# Substitutions in a nanobody against a Bacteroidota anti-sigma factor antagonist

The surface covered by this nanobody was a patch of loops and strand, bordered by helices, on an anti-sigma factor antagonist from Bacteroidota. It offered a mixture of hydrophobic side chains, charged groups and exposed backbone. All structures and changes in binding described here were computed, and none was measured.

Target sequence: MNFSFTQNKSAHVTVFFLQGRLMEKHHATALINEIENALANGCNKFILNLEKLEYLNSTGLGVLISLYTKIRNHSGELILSNISEPVKKLILISKLNSVFTIIENTDDAKKYFQTKPIS

Starting nanobody sequence: QVQLQESGGGLVQAGGSLRLSCAASGGDLEPLVMAWFRQAPGKAREFAAGINSVRGYTDYEDSVKGRFTISRDNAKNTMYLQMNSLKPEDTAVYYCAATVLNYPGPLSRESIYDYWGKGTQVTVSS

Residues are numbered sequentially along each chain, without an antibody numbering scheme.

In the starting model, the binder's CDR3 loop ran along target residues Asn97 to Ile103, with binder Val100 and Asn102 making backbone hydrogen bonds. Binder Arg109 formed salt bridges with target Glu104 and Asp108, and binder Asp114 with target Lys88. CDR1 lay against target Leu92, Lys95, Asn97 and Ser98, while Arg55 of CDR2 paired with target Glu77. Each mutant was made from, and compared with, the best design so far, called the reference.

1. Predicted binding with L29E/V100P held about level. In CDR1, Leu29 had rested against target Leu92, Lys95 and Asn97, whereas glutamate kept only Leu92. In CDR3, proline preserved Val100's contact with target Leu92 and its backbone hydrogen bond to Asn97. Binder Leu32 gained a contact with target Asn97, but binder Asn102 lost its hydrogen bonds to Asn97 and Ser98. These shifts appeared tolerable, and the starting design remained the reference.

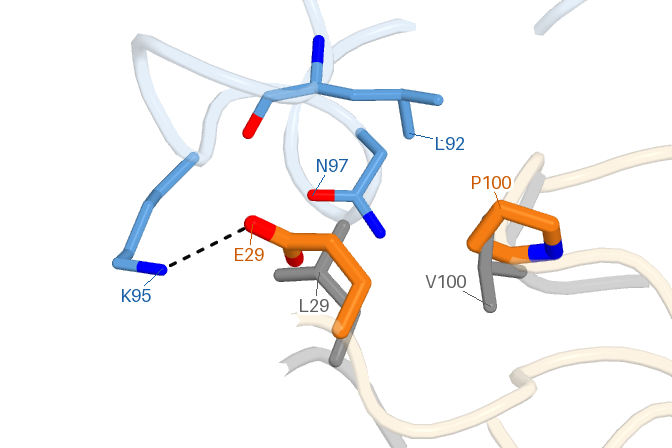
L29E/V100P is shown near target Leu92, Lys95 and Asn97, with old side chains in gray, new ones in orange and target residues in blue. The close-ups each come from a single predicted structure, whose polar contacts are dashed; a bond that most other predictions lack is treated as absent in the text.

2. The predicted effect of Y103V on binding was negative. Tyr103 of CDR3 had lain against target Ile103, and with valine there the nanobody could not be placed reliably. The shorter side chain may have fallen short of that partner, though no dependable structure was available to check this. The substitution was dropped.

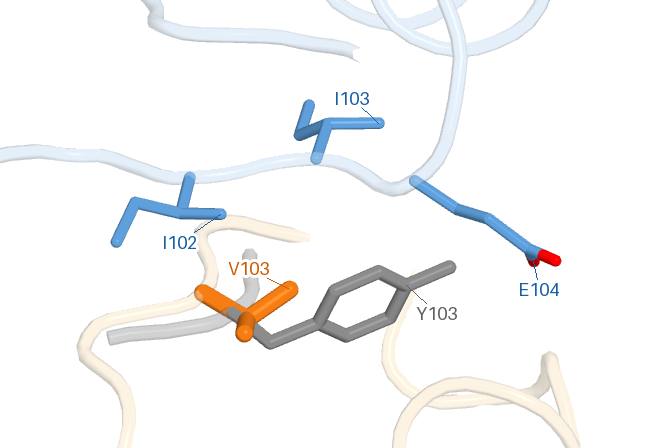
Y103V is shown beside target Ile102, Ile103 and Glu104.

3. The nanobody carrying L32V underperformed the reference in modelled binding. Leu32 of CDR1 had contacted target Ser98, and the mutant's position on the target was uncertain. Valine is shorter than leucine and branches closer to the backbone, so it may have lost reach or disturbed the loop. Leucine stayed.

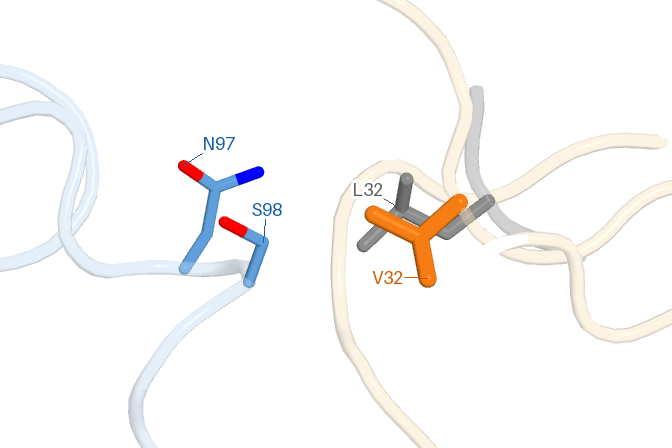
L32V is shown with target Asn97 and Ser98.

4. The L29F/V100N mutant was predicted to bind the target worse. Binder Leu29 and Val100 had both leaned on target Leu92, bringing CDR1 and CDR3 onto the same hydrophobic side chain. No trustworthy arrangement emerged for the mutant. A bulky ring or a polar amide could each have upset this packing, but their effects were not separated, and neither was kept.

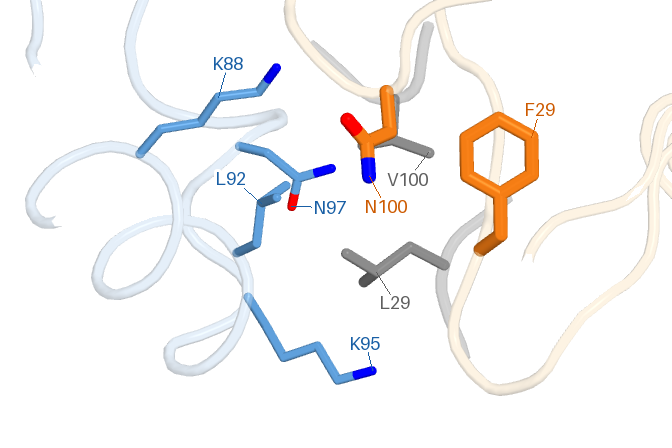
L29F/V100N is shown among target Lys88, Leu92, Lys95 and Asn97.

5. The model indicated that L101G/S111T weakened the interface. Within CDR3, Leu101 had nestled against target Lys88 and Ile102, and Ser111 had hydrogen-bonded to target Glu104. The new contacts could not be assigned with confidence. Glycine removes a hydrophobic side chain and loosens the backbone, which seemed the likelier cause, although threonine's added methyl group could also have interfered. The reference was unchanged.

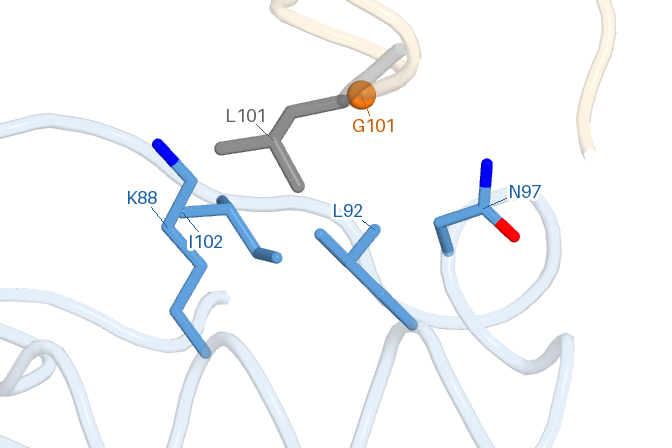
L101G is overlaid on the earlier design's pose, with target Lys88, Leu92, Asn97 and Ile102.

6. Y103F made predicted binding weaker. Phenylalanine retained the ring of binder Tyr103, the residue that had met target Ile103, and lacked only its hydroxyl, yet the mutant had no well-defined placement. No hydrogen bond to the target had been seen for that hydroxyl, so the contacts did not explain the result. The reference kept its tyrosine.

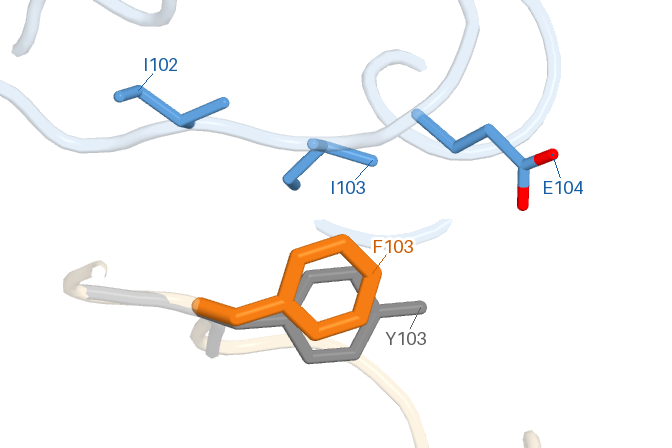
Y103F is shown beside target Ile102, Ile103 and Glu104.

7. Predicted binding with L29N/E30P/G105Y improved greatly. Gly105 of CDR3 had made no lasting contact, whereas tyrosine lay against target Asp108, Lys111 and Tyr112. In CDR1, Asn29 only grazed the residues that leucine had covered, and position 30 had no stable partner before or after. Binder Leu101 and Tyr103 picked up target Leu92 and Ile102, respectively, and binder Asn102 traded a hydrogen bond with target Ser98 for one with Thr101. An aromatic ring suits a helix face presenting a tyrosine and a lysine's hydrocarbon stem, so G105Y was a plausible contributor, although it was not tested alone. This mutant became the reference.

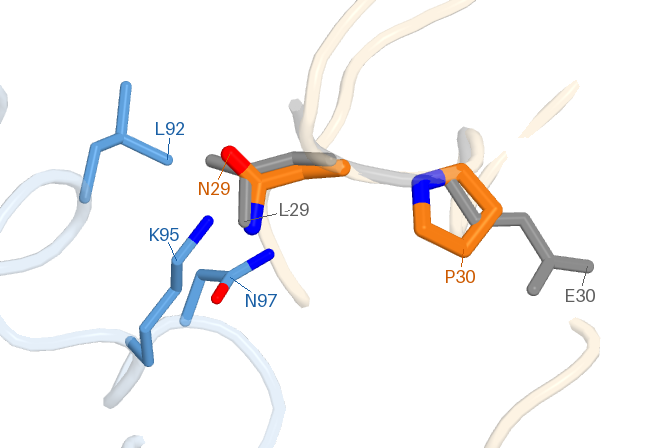
L29N/E30P is shown near target Leu92, Lys95 and Asn97.

8. The computed effect of Y103I/Y105W on binding was strongly positive. Binder Trp105 met the same target residues as tyrosine had, Asp108, Lys111 and Tyr112. Binder Ile103 merely brushed target Ile102, where Tyr103 had engaged both Ile102 and Ile103. Binder Asn29 gained a hydrogen bond to the backbone of target Leu92, while binder Leu101 lost Leu92 and binder Asn102 lost target Thr101. The broader indole ring may have covered the helix better, but the contacts did not establish which substitution mattered. Both were carried forward.

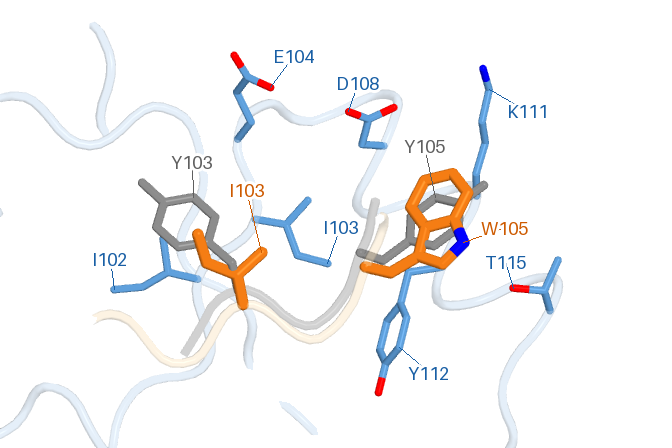
Y103I/Y105W is shown with target Ile102, Ile103, Asp108, Lys111 and Tyr112.

9. With L32Y/Y57L/N102T, the nanobody fell far below the reference in predicted binding. Leu32 of CDR1 had touched target Asn97 and Ser98, Tyr57 of CDR2 had hydrogen-bonded to target Tyr112, and Asn102 of CDR3 had paired its backbone with target Asn97 and Ile102. The mutant yielded no reliable complex. Crowding at 32, loss of the hydroxyl at 57 and a branched residue distorting the backbone at 102 were all possible causes. None of the substitutions was retained.

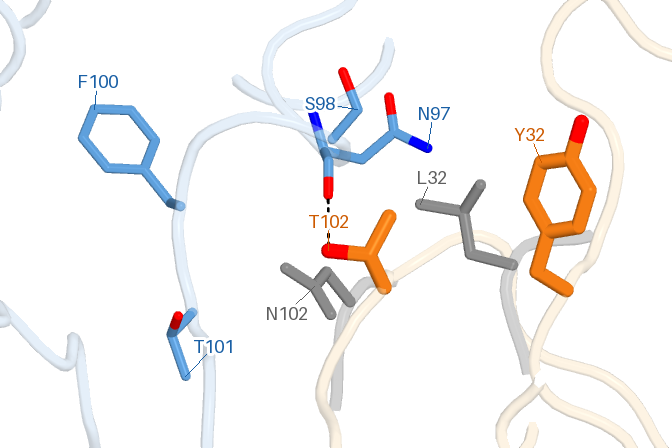
L32Y/N102T is shown with target Asn97, Ser98, Phe100 and Thr101.

10. The P104L mutant was predicted to bind the target better. Pro104 of CDR3 had sat against target Thr101, Ile103 and Tyr112. Leucine kept these partners, reached target Ile79 in the strand and made a backbone hydrogen bond with target Ile102. Unlike proline, leucine has a backbone NH to donate, so both deeper packing and backbone pairing probably helped. Nearby, binder Leu101 regained target Leu92, binder Ile103 settled onto target Ile102, and binder Asn102 bonded to Ser98 in place of Asn97. Although binder Asn29 and Arg55 lost their hydrogen bonds to target Leu92 and Thr101, respectively, the mutant became the reference.

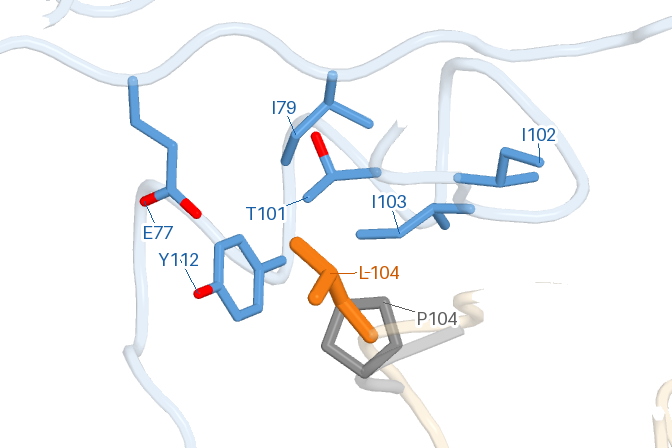
P104L is shown among target Ile79, Thr101, Ile102, Ile103 and Tyr112.

11. In the model, L104Y greatly weakened the interface. Tyrosine retained the backbone bond to target Ile102 and the contacts with Thr101 and Tyr112, but lost Ile79 and Ile103. Binder Pro106 gained target Asp108, and binder Asn102 switched a hydrogen bond from target Ser98 to Phe100. Because the backbone pairing survived, the loss pointed to side-chain fit: a flat ring with a polar tip seemed poorly matched to the target's isoleucines. Leucine was kept.

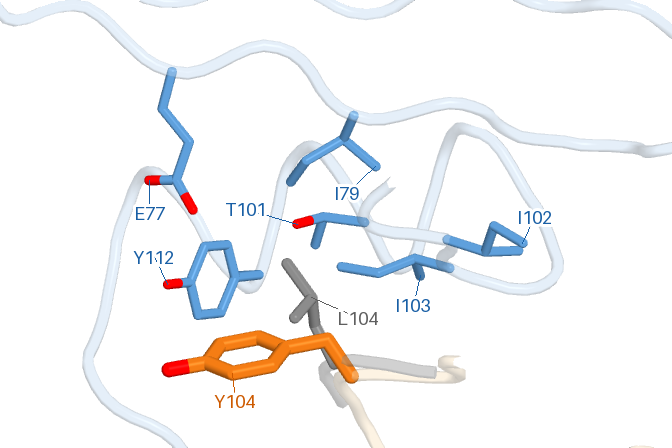
L104Y is shown among target Ile79, Thr101, Ile102, Ile103 and Tyr112.

12. I103V/W105G/P106G made computed binding much weaker. Binder Trp105 had covered target Asp108, Lys111, Tyr112 and Pro117, whereas glycine scarcely reached Tyr112. Binder Val103 only skimmed target Ile102, and Gly106 gave up proline's faint contact with target Asp108. Binder Leu104 also lost target Ile79 and binder Asn29 lost Leu92, although the salt bridge from binder Asp114 to target Lys88 returned. Removing the ring and making CDR3 more flexible probably both cost something. The reference stood.

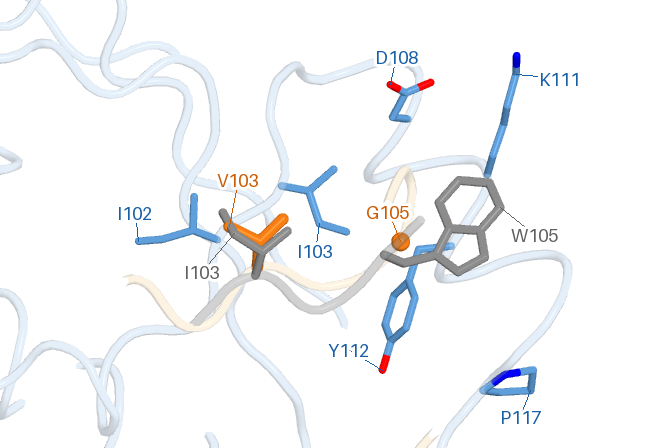
I103V/W105G is shown with target Ile102, Asp108, Lys111, Tyr112 and Pro117.

13. Predicted binding with L104D/P106L worsened sharply. Binder Leu104 had filled the space beside target Ile79, Thr101, Ile103 and Tyr112, while binder Pro106 had lightly touched target Asp108. Where the mutant sat was unclear. Burying a carboxylate among hydrophobic groups is usually costly, which could explain the result, though replacing the proline may also have reshaped the loop. Both substitutions were discarded.

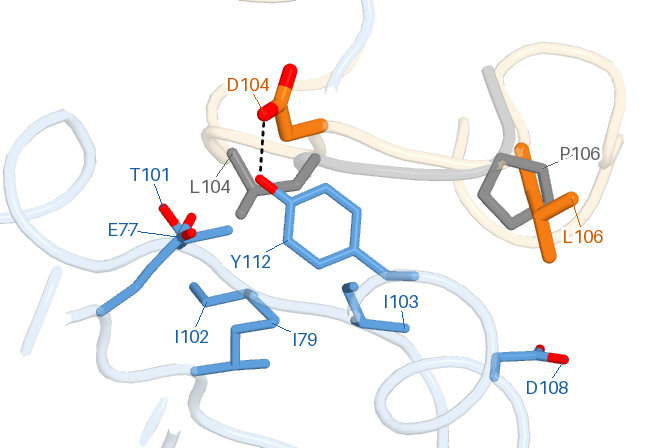
L104D/P106L is shown with target Ile79, Thr101, Ile103, Asp108 and Tyr112.

14. The predicted effect of T58A/L101M on binding was roughly neutral. In CDR2, alanine lost Thr58's marginal contact with target Ser119. In CDR3, methionine kept Leu101's target partners, Lys88, Leu92 and Ile102, and added Ile91. The site appeared to accept another long hydrophobic side chain, but the pair brought no clear advantage and the reference was retained.

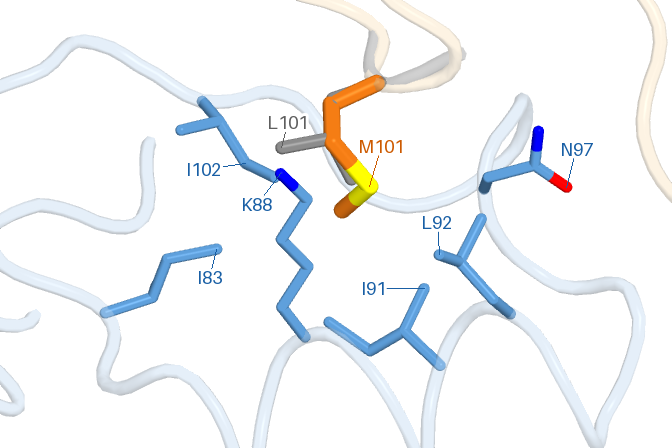
L101M is shown among target Lys88, Ile91, Leu92 and Ile102.

15. The nanobody carrying L101G underperformed the reference by a wide margin in modelled binding. Glycine lost the leucine's contacts with target Lys88, Leu92 and Ile102 and only grazed Asn97, and binder Leu104 slipped off target Ile79. New hydrogen bonds from binder Asn29 and Tyr57 to target Lys95 and Lys116, respectively, did not compensate. Made alone, this substitution supported the suspicion from mutant 5 that position 101 was a hydrophobic anchor. Leucine remained.

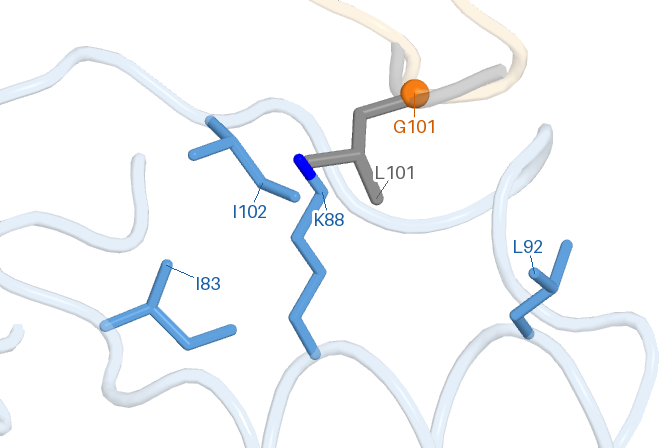
L101G is shown with target Ile83, Lys88, Leu92 and Ile102.

The best design was mutant 10, which carried L29N/E30P/Y103I/P104L/G105W relative to the start. It was predicted to bind far better than the starting nanobody, and its interface was modelled with confidence.

Final sequence: QVQLQESGGGLVQAGGSLRLSCAASGGDNPPLVMAWFRQAPGKAREFAAGINSVRGYTDYEDSVKGRFTISRDNAKNTMYLQMNSLKPEDTAVYYCAATVLNILWPLSRESIYDYWGKGTQVTVSS

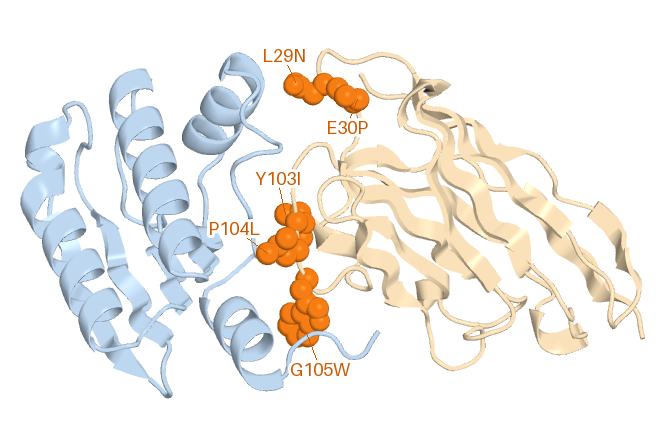
The final complex is shown with the target in pale blue, the binder in pale orange and the side chains that differ from the start as orange spheres.

The predictions favored a binder whose CDR3 paired with the backbone of target Ile102 and set hydrophobic side chains around it. Binder position 101 suited leucine or methionine against target Lys88, Leu92 and Ile102. Position 104 did best with leucine, which reached target Ile79 and Ile103 and allowed the backbone bond. Designs with a large aromatic at 105, especially tryptophan, were favored, with the ring lying on target Asp108, Lys111 and Tyr112, although that evidence came from combined substitutions. Around this core, the best design kept binder Leu32 against target Asn97 and Ser98, binder Arg55 and Arg109 opposite the target's acidic residues, and binder Ser111 bonded to target Glu104.

In the binder, the predictions disfavored glycine at 101, tyrosine at 104, valine at 32, and valine or phenylalanine in place of Tyr103. Less directly, they also argued against a charge at 104, glycines at 105 and 106, and changing 32, 57 and 102 together.